A minibinder for a Plakobranchidae Pol polyprotein

The surface this binder covers is a patch of helices, strands and loops where greasy side chains lie among charged ones. The target is Pol polyprotein from Plakobranchidae, possibly just one domain of it, and the binder has 64 residues. Every structure and effect described here is computed, and none is measured.

Target sequence: MSSVRSSWPSSDQFLNKIREQTKSDPSFSCVMKYVLEGWPELKRDVKLAARNFFPIRGELSCWENILLKGGQIVVPFALREDILEKIHAGHLGVTKCKERAKQAVWWPRIASDICDKVSACHECTEK

Starting binder: MSEEEKLERLIEEFRERFEKLYRKFKRELGEGGEEALEFYFIIYEAFIKLGDEVLERLRRRRRR

Computed backbone of the complex, before any changes:
Amino acid sequence: MSSVRSSWPSSDQFLNKIREQTKSDPSFSCVMKYVLEGWPELKRDVKLAARNFFPIRGELSCWENILLKGGQIVVPFALREDILEKIHAGHLGVTKCKERAKQAVWWPRIASDICDKVSACHECTEK
Amino acid sequence: MSEEEKLERLIEEFRERFEKLYRKFKRELGEGGEEALEFYFIIYEAFIKLGDEVLERLRRRRRR
Repeated sequence: MSSVRSSWPSSDQFLNKIREQTKSDPSFSCVMKYVLEGWPELKRDVKLAARNFFPIRGELSCWENILLKGGQIVVPFALREDILEKIHAGHLGVTKCKERAKQAVWWPRIASDICDKVSACHECTEK
Repeated sequence: MSEEEKLERLIEEFRERFEKLYRKFKRELGEGGEEALEFYFIIYEAFIKLGDEVLERLRRRRRR
């Protein structure tokens, strides 16, 4: 998806994109329902789309239709690549990219995705 | 502790962490890192704004 809005000139625009994509994401619709109404006691009873979130269910909350893990905004799938590009800007390597992501955003497998982004970057592998 | 108090505490803890790490990241980024720093600041503002919206809704709900 072309991200004409990848510049995100304001925090309002960022929040609106998160809300829009969170509503469209079938996993997030399912997770938000569990957060608001309660989770099954056993992981196997959780719908497959939400199962990756079961281990951290106690850290999840929903603020104004945005999913949070503690103090981190949970990013729906459609926006993850755009955010990886911003996190990786400056080509700081895996450790520093992870430090920046931890302060602001989260999603399942974010650590692996950061590693993959850095590993695929020609500039980071030369420097 | 009320939802309002928990939210106020979470926002304040986030602000304190952000200020420490913002200075660290700014020093470490050097040239070419301005886009990443701008993105980080945008996320910080978004989180604070989101928290304020929730606080306002909680306060209105109590009033009713």

At the outset, the binder's second helix runs from target Lys86, past target Phe14 and Leu15, to target Trp63 and Glu64. Its first helix touches target Trp63, Glu99 and Gln103. Swaps are always in the binder. Each mutant is built from and compared with the reference, the best design so far.

1. How do Glu35Phe, Phe39Glu, Glu45Ser and Arg57Tyr look for binding? Prediction: unremarkable, with binding about the same, so the reference stays. Binder Glu35 and Arg57 give up salt bridges to target Lys86 and Glu64, and position 39 leaves target Trp8, Phe14 and Ile83. The binder also docks differently, so the tie says little about what those contacts are worth.

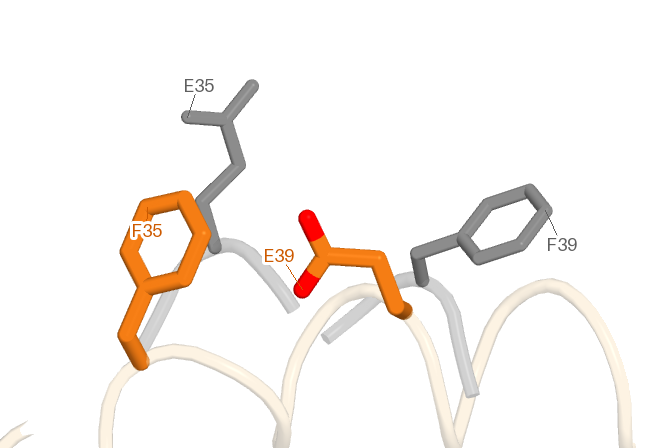
Phe39Glu and Glu35Phe, with the old binder overlaid on the new pose and no target residue near enough to draw; close-ups show old side chains in gray, new in orange and the target in blue. Here and below, any dashes link polar atoms that lie close in one sampled model; the discussion ignores those that don't recur across predictions.

2. Do Ile42Arg, Gly51Phe and Glu53Gln make a weaker binder? Prediction: yes, weaker, and no reliable pose emerges. In the reference, binder Ile42 grazes target Trp8 and Phe14, and Glu53 pairs with target Arg19. Adding charge beside aromatic rings or removing that salt bridge could each cost something.

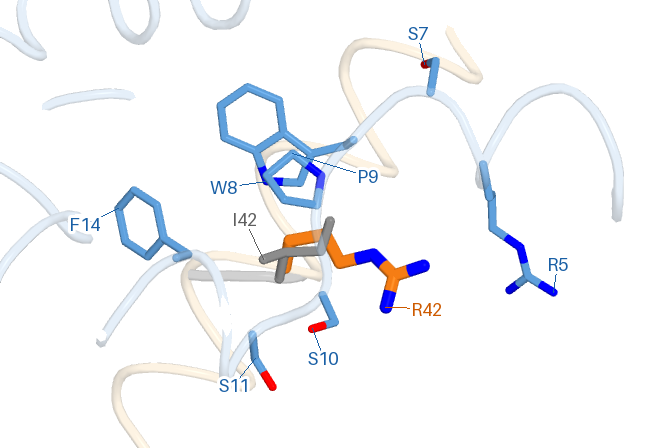
Ile42Arg with target Trp8, Pro9, Ser11 and Phe14.

3. Phe14Leu, Glu35Leu and Ala36Trp would impair recognition of the target: true? Prediction: true, and the docking becomes uncertain. Leucine at binder position 35 cannot keep the salt bridge to target Lys86, and tryptophan may be too bulky where Ala36 meets target Ala89. Neither is tested alone.

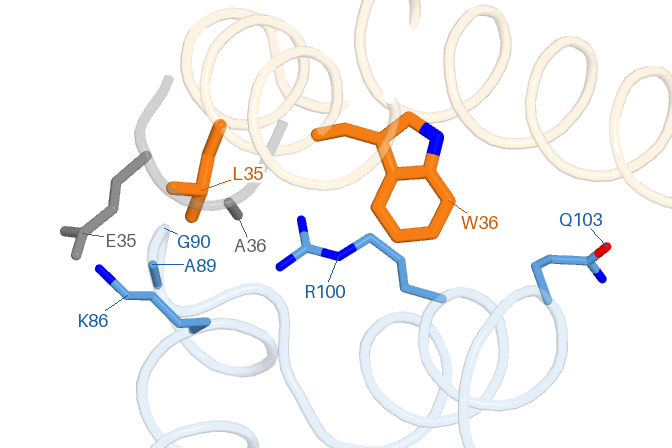
Ala36Trp and Glu35Leu, overlaid on the reference pose, with target Lys86, Ala89 and Arg100.

4. What do Glu35Asp, Ile43Leu, Glu45Ser and Ala46Lys do for binding? Prediction: it deteriorates, with no dependable placement. Binder Ala46 sits against target Ser11, Phe14 and Leu15 in the reference. A long, charged lysine seems ill suited to that snug, largely greasy spot, though the other swaps may contribute.

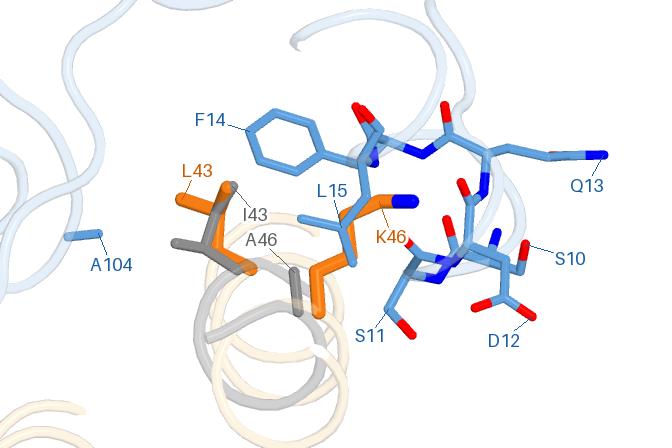
Ala46Lys and Ile43Leu, overlaid on the reference pose, with target Ser11, Phe14, Leu15 and Ala104.

5. Is the binder weaker with Phe39Trp, Ile42Leu, Ile43Met and Val54Ala? Prediction: stronger, in fact, and this becomes the reference. Binder Trp39 keeps target Trp8, Ile83 and Lys86, loses Phe14, reaches Ile87 and Val105, and hydrogen-bonds to the Arg100 backbone. Its larger ring and NH group plausibly help, but the credit is shared. Binder Leu42 settles against target Trp8 and Phe14, Met43 retains target Phe14 and Ala104, and Ala54 retains target Trp63.

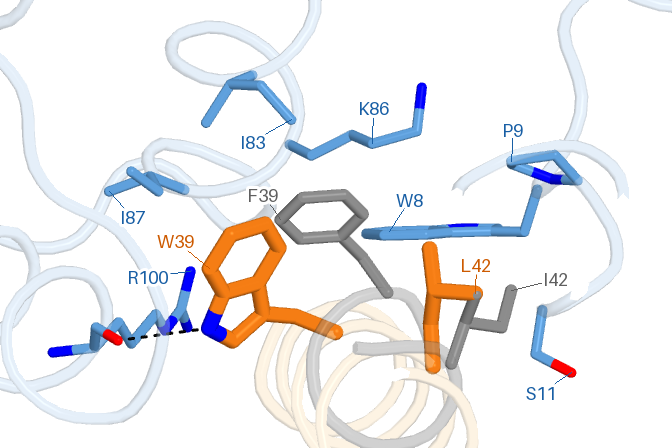
Phe39Trp and Ile42Leu with target Trp8, Ile83, Lys86, Ile87 and Arg100.

6. Would Phe14Met and Leu42Val impair recognition? Prediction: yes, they would. Binder Met14 gains contact with target Gly71, but Val42 holds only target Trp8, where leucine also covers Pro9, Ser11 and Phe14. Valine may be too short for this patch.

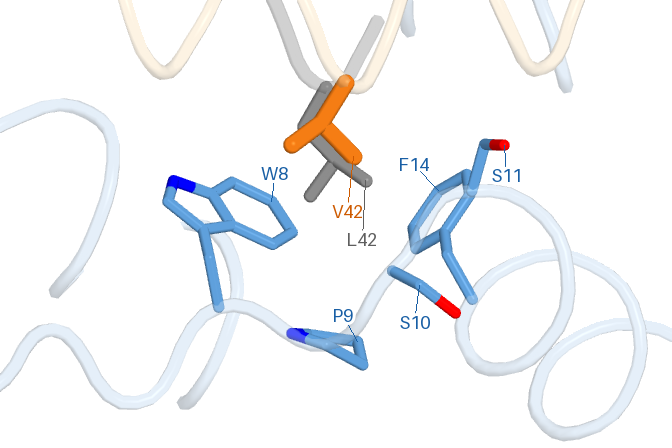
Leu42Val with target Trp8, Pro9, Ser11 and Phe14.

7. How do Trp39Phe, Leu42Ile and Phe47Lys look? Prediction: poor; binding declines and the pose is unresolved. Phenylalanine at binder position 39 cannot hydrogen-bond to the backbone of target Arg100, and Lys47 puts a charge where a ring lies against target Gly71. The first two swaps restore starting residues, which casts some suspicion on the lysine.

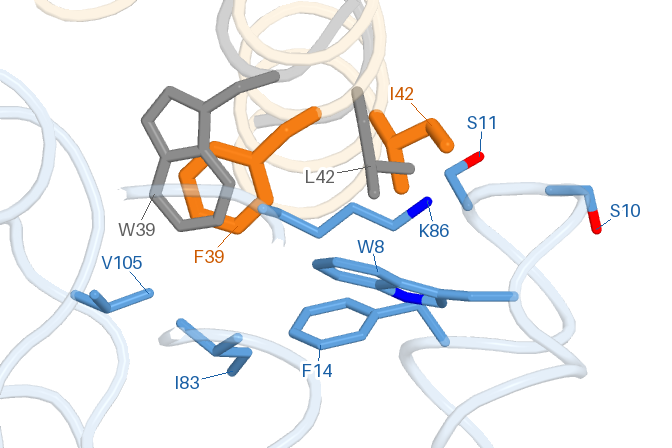
Trp39Phe and Leu42Ile with target Trp8, Phe14, Ile83 and Val105.

8. Do Leu10Phe and Lys24Leu weaken the binder? Prediction: yes, it is weaker. Binder position 10 moves from target Trp63 to Gly71, and Leu24 loses the salt bridge to target Glu99 with nothing in return. Either loss on the first helix could be responsible.

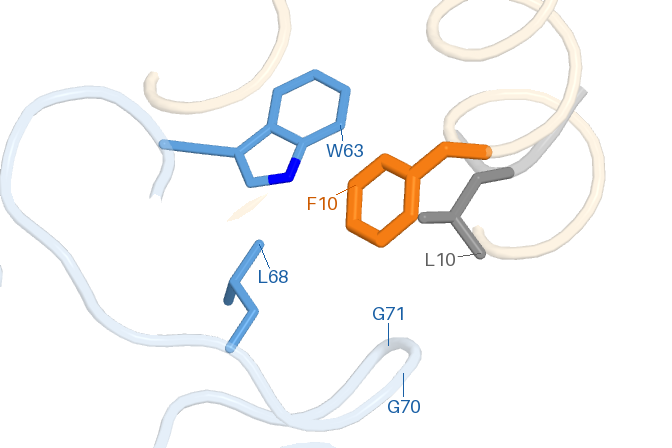
Leu10Phe with target Trp63, Leu68 and Gly71.

9. Arg17Tyr, Ala36Lys, Lys49Arg and Leu50Gly would impair recognition: true? Prediction: true, severely, and no trustworthy complex forms. In the reference, binder Leu50 rests among target Leu15, Trp63 and Ile66, while Lys49 pairs with target Asp12. Arginine keeps the charge, but glycine removes the greasy side chain and tends to loosen helices, making it a likely contributor.

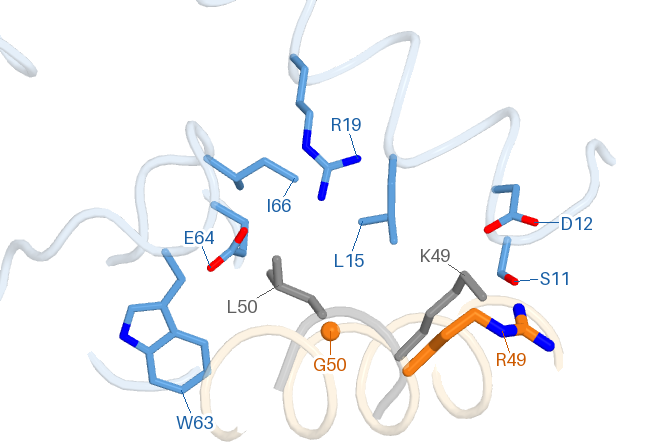
Leu50Gly and Lys49Arg, overlaid on the reference pose, with target Asp12, Leu15, Trp63 and Ile66.

10. What is the outlook for Glu28Val and Glu35Tyr? Prediction: very poor; binding drops sharply and the binder has no clear placement. In the reference, binder Glu28 only brushes target Lys96, and Glu35 touches target Ala89. Such modest contacts do not explain the drop, though losing two acids near basic target residues may matter.

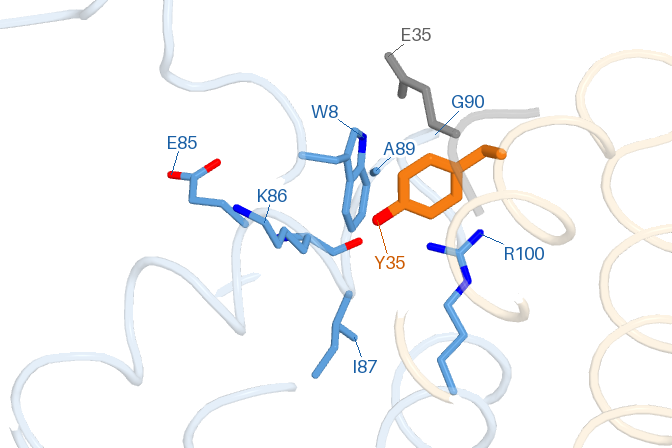
Glu35Tyr, overlaid on the reference pose, with target Lys86, Ala89 and Arg100.

11. Do Phe25Gln and Glu53Asn make a weaker binder? Prediction: no, roughly an equivalent one, and the reference stays. Binder position 25 trades contact with target Leu92 and Arg100 for a hydrogen bond to Glu99. Binder Asn53 loses the salt bridge to target Arg19 but also avoids a like-charge encounter with target Asp12, so gains and losses may cancel.

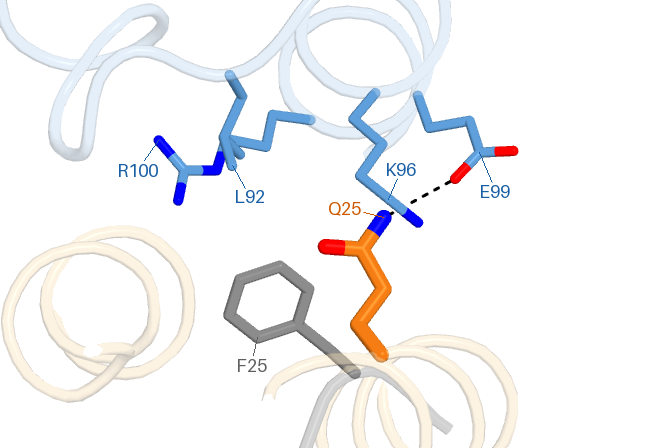
Phe25Gln with target Leu92, Glu99 and Arg100.

12. Would Arg17Tyr and Ala36Lys, on their own, impair recognition? Prediction: yes. Binder Tyr17 skims target Gln103, as arginine does. Binder Lys36 meets target Ala89 and Gly90, while Leu7, Phe25 and Phe47 lose their holds on target Trp63, Leu92 and Gly71, respectively. The decline is milder than in mutant 9, suggesting that the swaps at 49 and 50 add harm there.

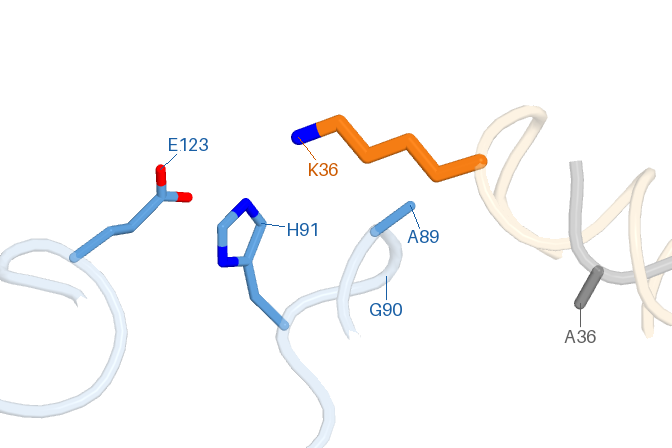
Ala36Lys, with the old binder overlaid on the new pose, beside target Ala89, Gly90 and His91.

13. How do Phe18Ala, Ala36Leu and Leu42Ile look for binding? Prediction: very promising; binding improves greatly, giving a new reference. Binder Leu36 lies against target Arg100, which alanine hardly reaches, and Ile42 keeps target Trp8 and Ser11. Binder Ala18 gives up target Gln103 and Ala104, yet Glu13 and Arg17 now engage target Gly71, and binder Phe14 meets target Leu68. Removing the ring at 18 may let the first helix settle closer, though no swap is isolated.

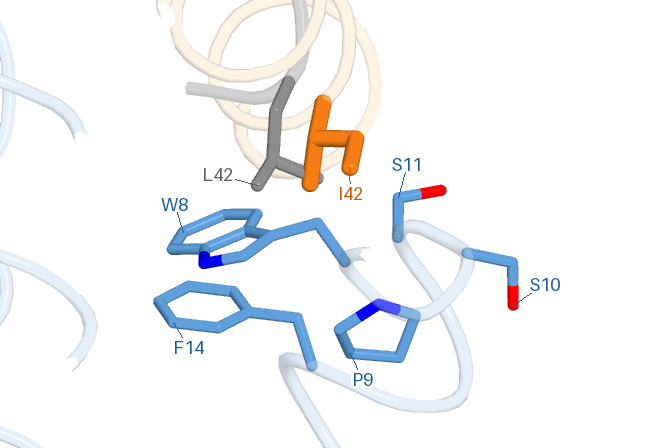
Leu42Ile with target Trp8, Ser11 and Phe14.

14. Is the binder weaker with Leu10Val and Glu28Tyr? Prediction: it is about equal, and the reference holds. Binder Val10 only grazes target Trp63, Tyr28 finds no lasting partner, and Arg17 loses its hydrogen bond to target Gly71. These particular contacts appear to have some slack.

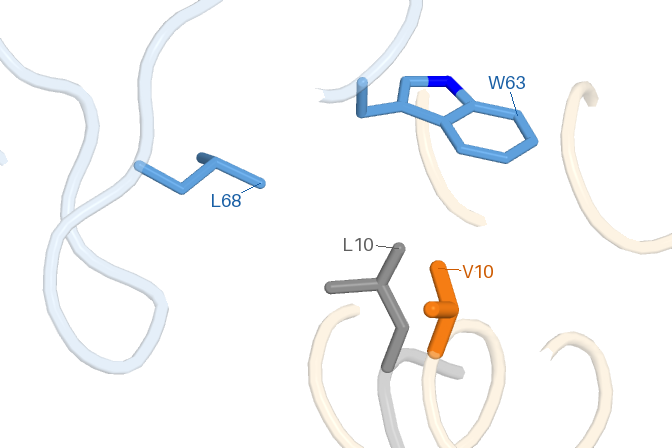
Leu10Val with target Trp63 and Leu68.

15. Arg17Glu, Ile42Leu and Lys49Ser would impair recognition: true? Prediction: true, badly, with no settled pose. In the reference, binder Arg17 hydrogen-bonds to the backbone of target Gly71, Lys102 and Gln103, which glutamate cannot mimic. Binder Ser49 cannot keep the salt bridge to target Asp12. Leucine at 42 is tolerated in mutant 5, so the lost basic residues seem likelier causes.

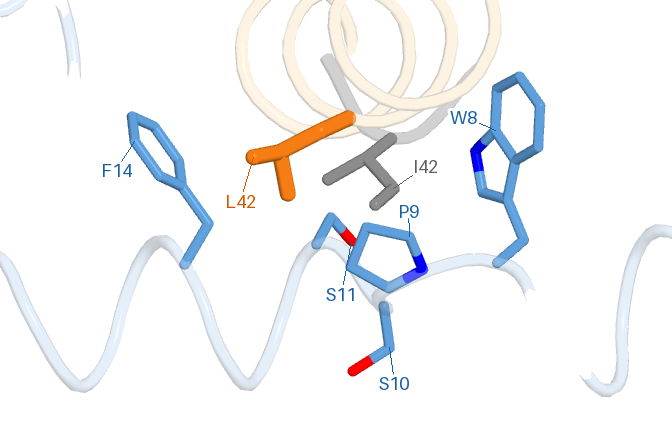
Ile42Leu with target Trp8, Pro9, Ser11 and Phe14.

16. What do Glu38Arg, Ala46Arg and Phe47Met do for binding? Prediction: it deteriorates steeply, leaving the docking in doubt. Binder Arg38 puts a positive charge where glutamate pairs with target Lys86. Arg46 may crowd target Leu15, echoing the lysine in mutant 4, and Met47 removes the ring that covers target Ile73 and Ala104.

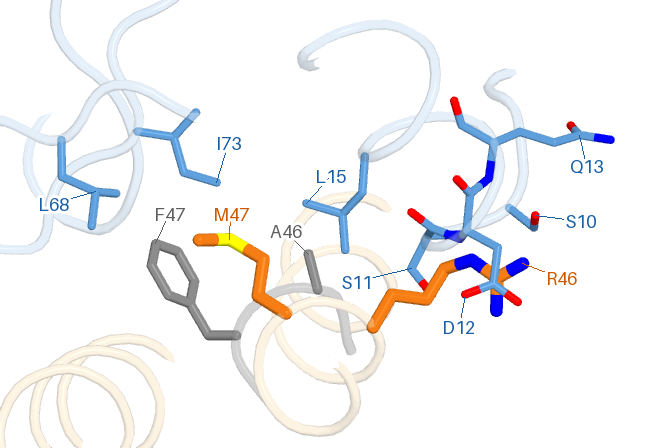
Ala46Arg and Phe47Met, overlaid on the reference pose, with target Ser11, Leu15, Leu68 and Ile73.

17. Do Leu7Trp, Trp39Ser, Phe47Asp and Arg57Ile weaken the binder? Prediction: yes, greatly, and no credible pose remains. Serine at binder position 39 cannot fill the pocket around target Ile83, Ile87 and Val105, and Asp47 brings charge to greasy target Ile73. Binder Ile57 also forfeits the salt bridge to target Glu64, so several causes probably combine.

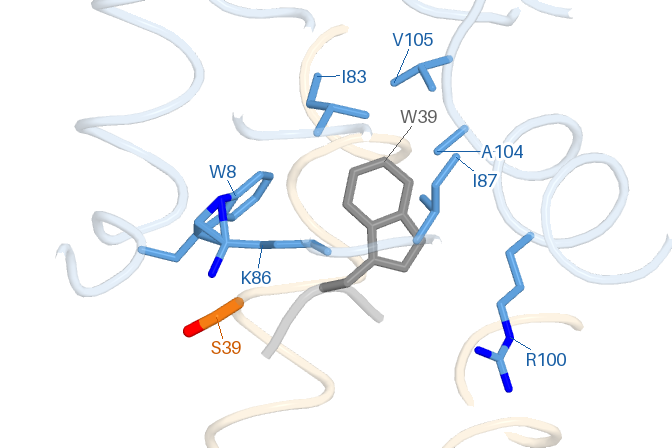
Trp39Ser, overlaid on the reference pose, with target Trp8, Ile83, Ile87 and Val105.

18. Would Leu36Ile and Glu38Gln impair recognition? Prediction: no, recognition improves, and this becomes the reference. Binder Ile36 stays against target Arg100, while Gln38 drops the salt bridge to target Lys86. The contacts do not explain the gain, but that bridge appears dispensable here.

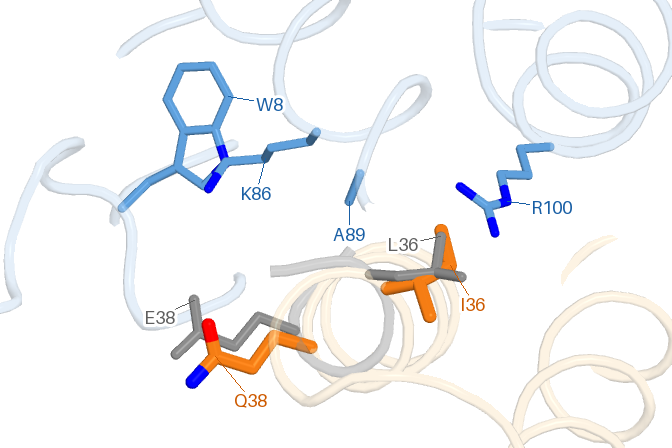
Leu36Ile and Glu38Gln with target Trp8, Lys86, Ala89 and Arg100.

Mutant 18 is the best design overall, with a confidently modelled interface and much stronger predicted binding than the start. It carries Phe18Ala, Ala36Ile, Glu38Gln, Phe39Trp, Ile43Met and Val54Ala, with position 42 back at isoleucine.

Final binder: MSEEEKLERLIEEFRERAEKLYRKFKRELGEGGEEILQWYFIMYEAFIKLGDEALERLRRRRRR

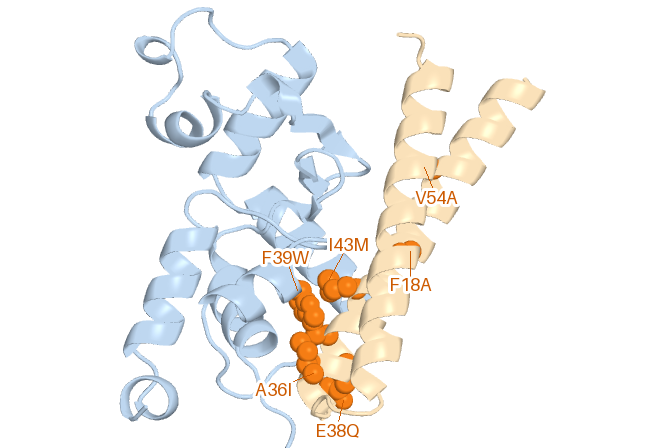
The final complex, with the target pale blue, the binder pale orange and side chains that differ from the start as orange spheres.

What does this target want? Swaps always come in groups, so each preference is an inference. The predictions favor a greasy face on the binder's second helix. Tryptophan at 39 fills the pocket of target Ile83, Ile87 and Val105 and bonds to the Arg100 backbone. Isoleucine or leucine suits 36, against target Arg100, and 42, against target Trp8. Binder Met43 covers target Phe14, a small Ala46 fits beside target Leu15, and Phe47 and Leu50 cover target Ile73.

Around that core, the favored design keeps binder Arg17 for the target backbone near Gln103, with a small residue at 18. Binder Lys24, Lys49 and Arg57 pair with target Glu99, Asp12 and Glu64, and Leu7, Leu10 and Ala54 gather around target Trp63. Binder positions 25 and 53 seem more forgiving.

The predictions argue against charge at binder positions 42, 46 and 47, lysine or tryptophan at 36, glycine at 50, an acid at 17, and shrinking Trp39 once it is in place.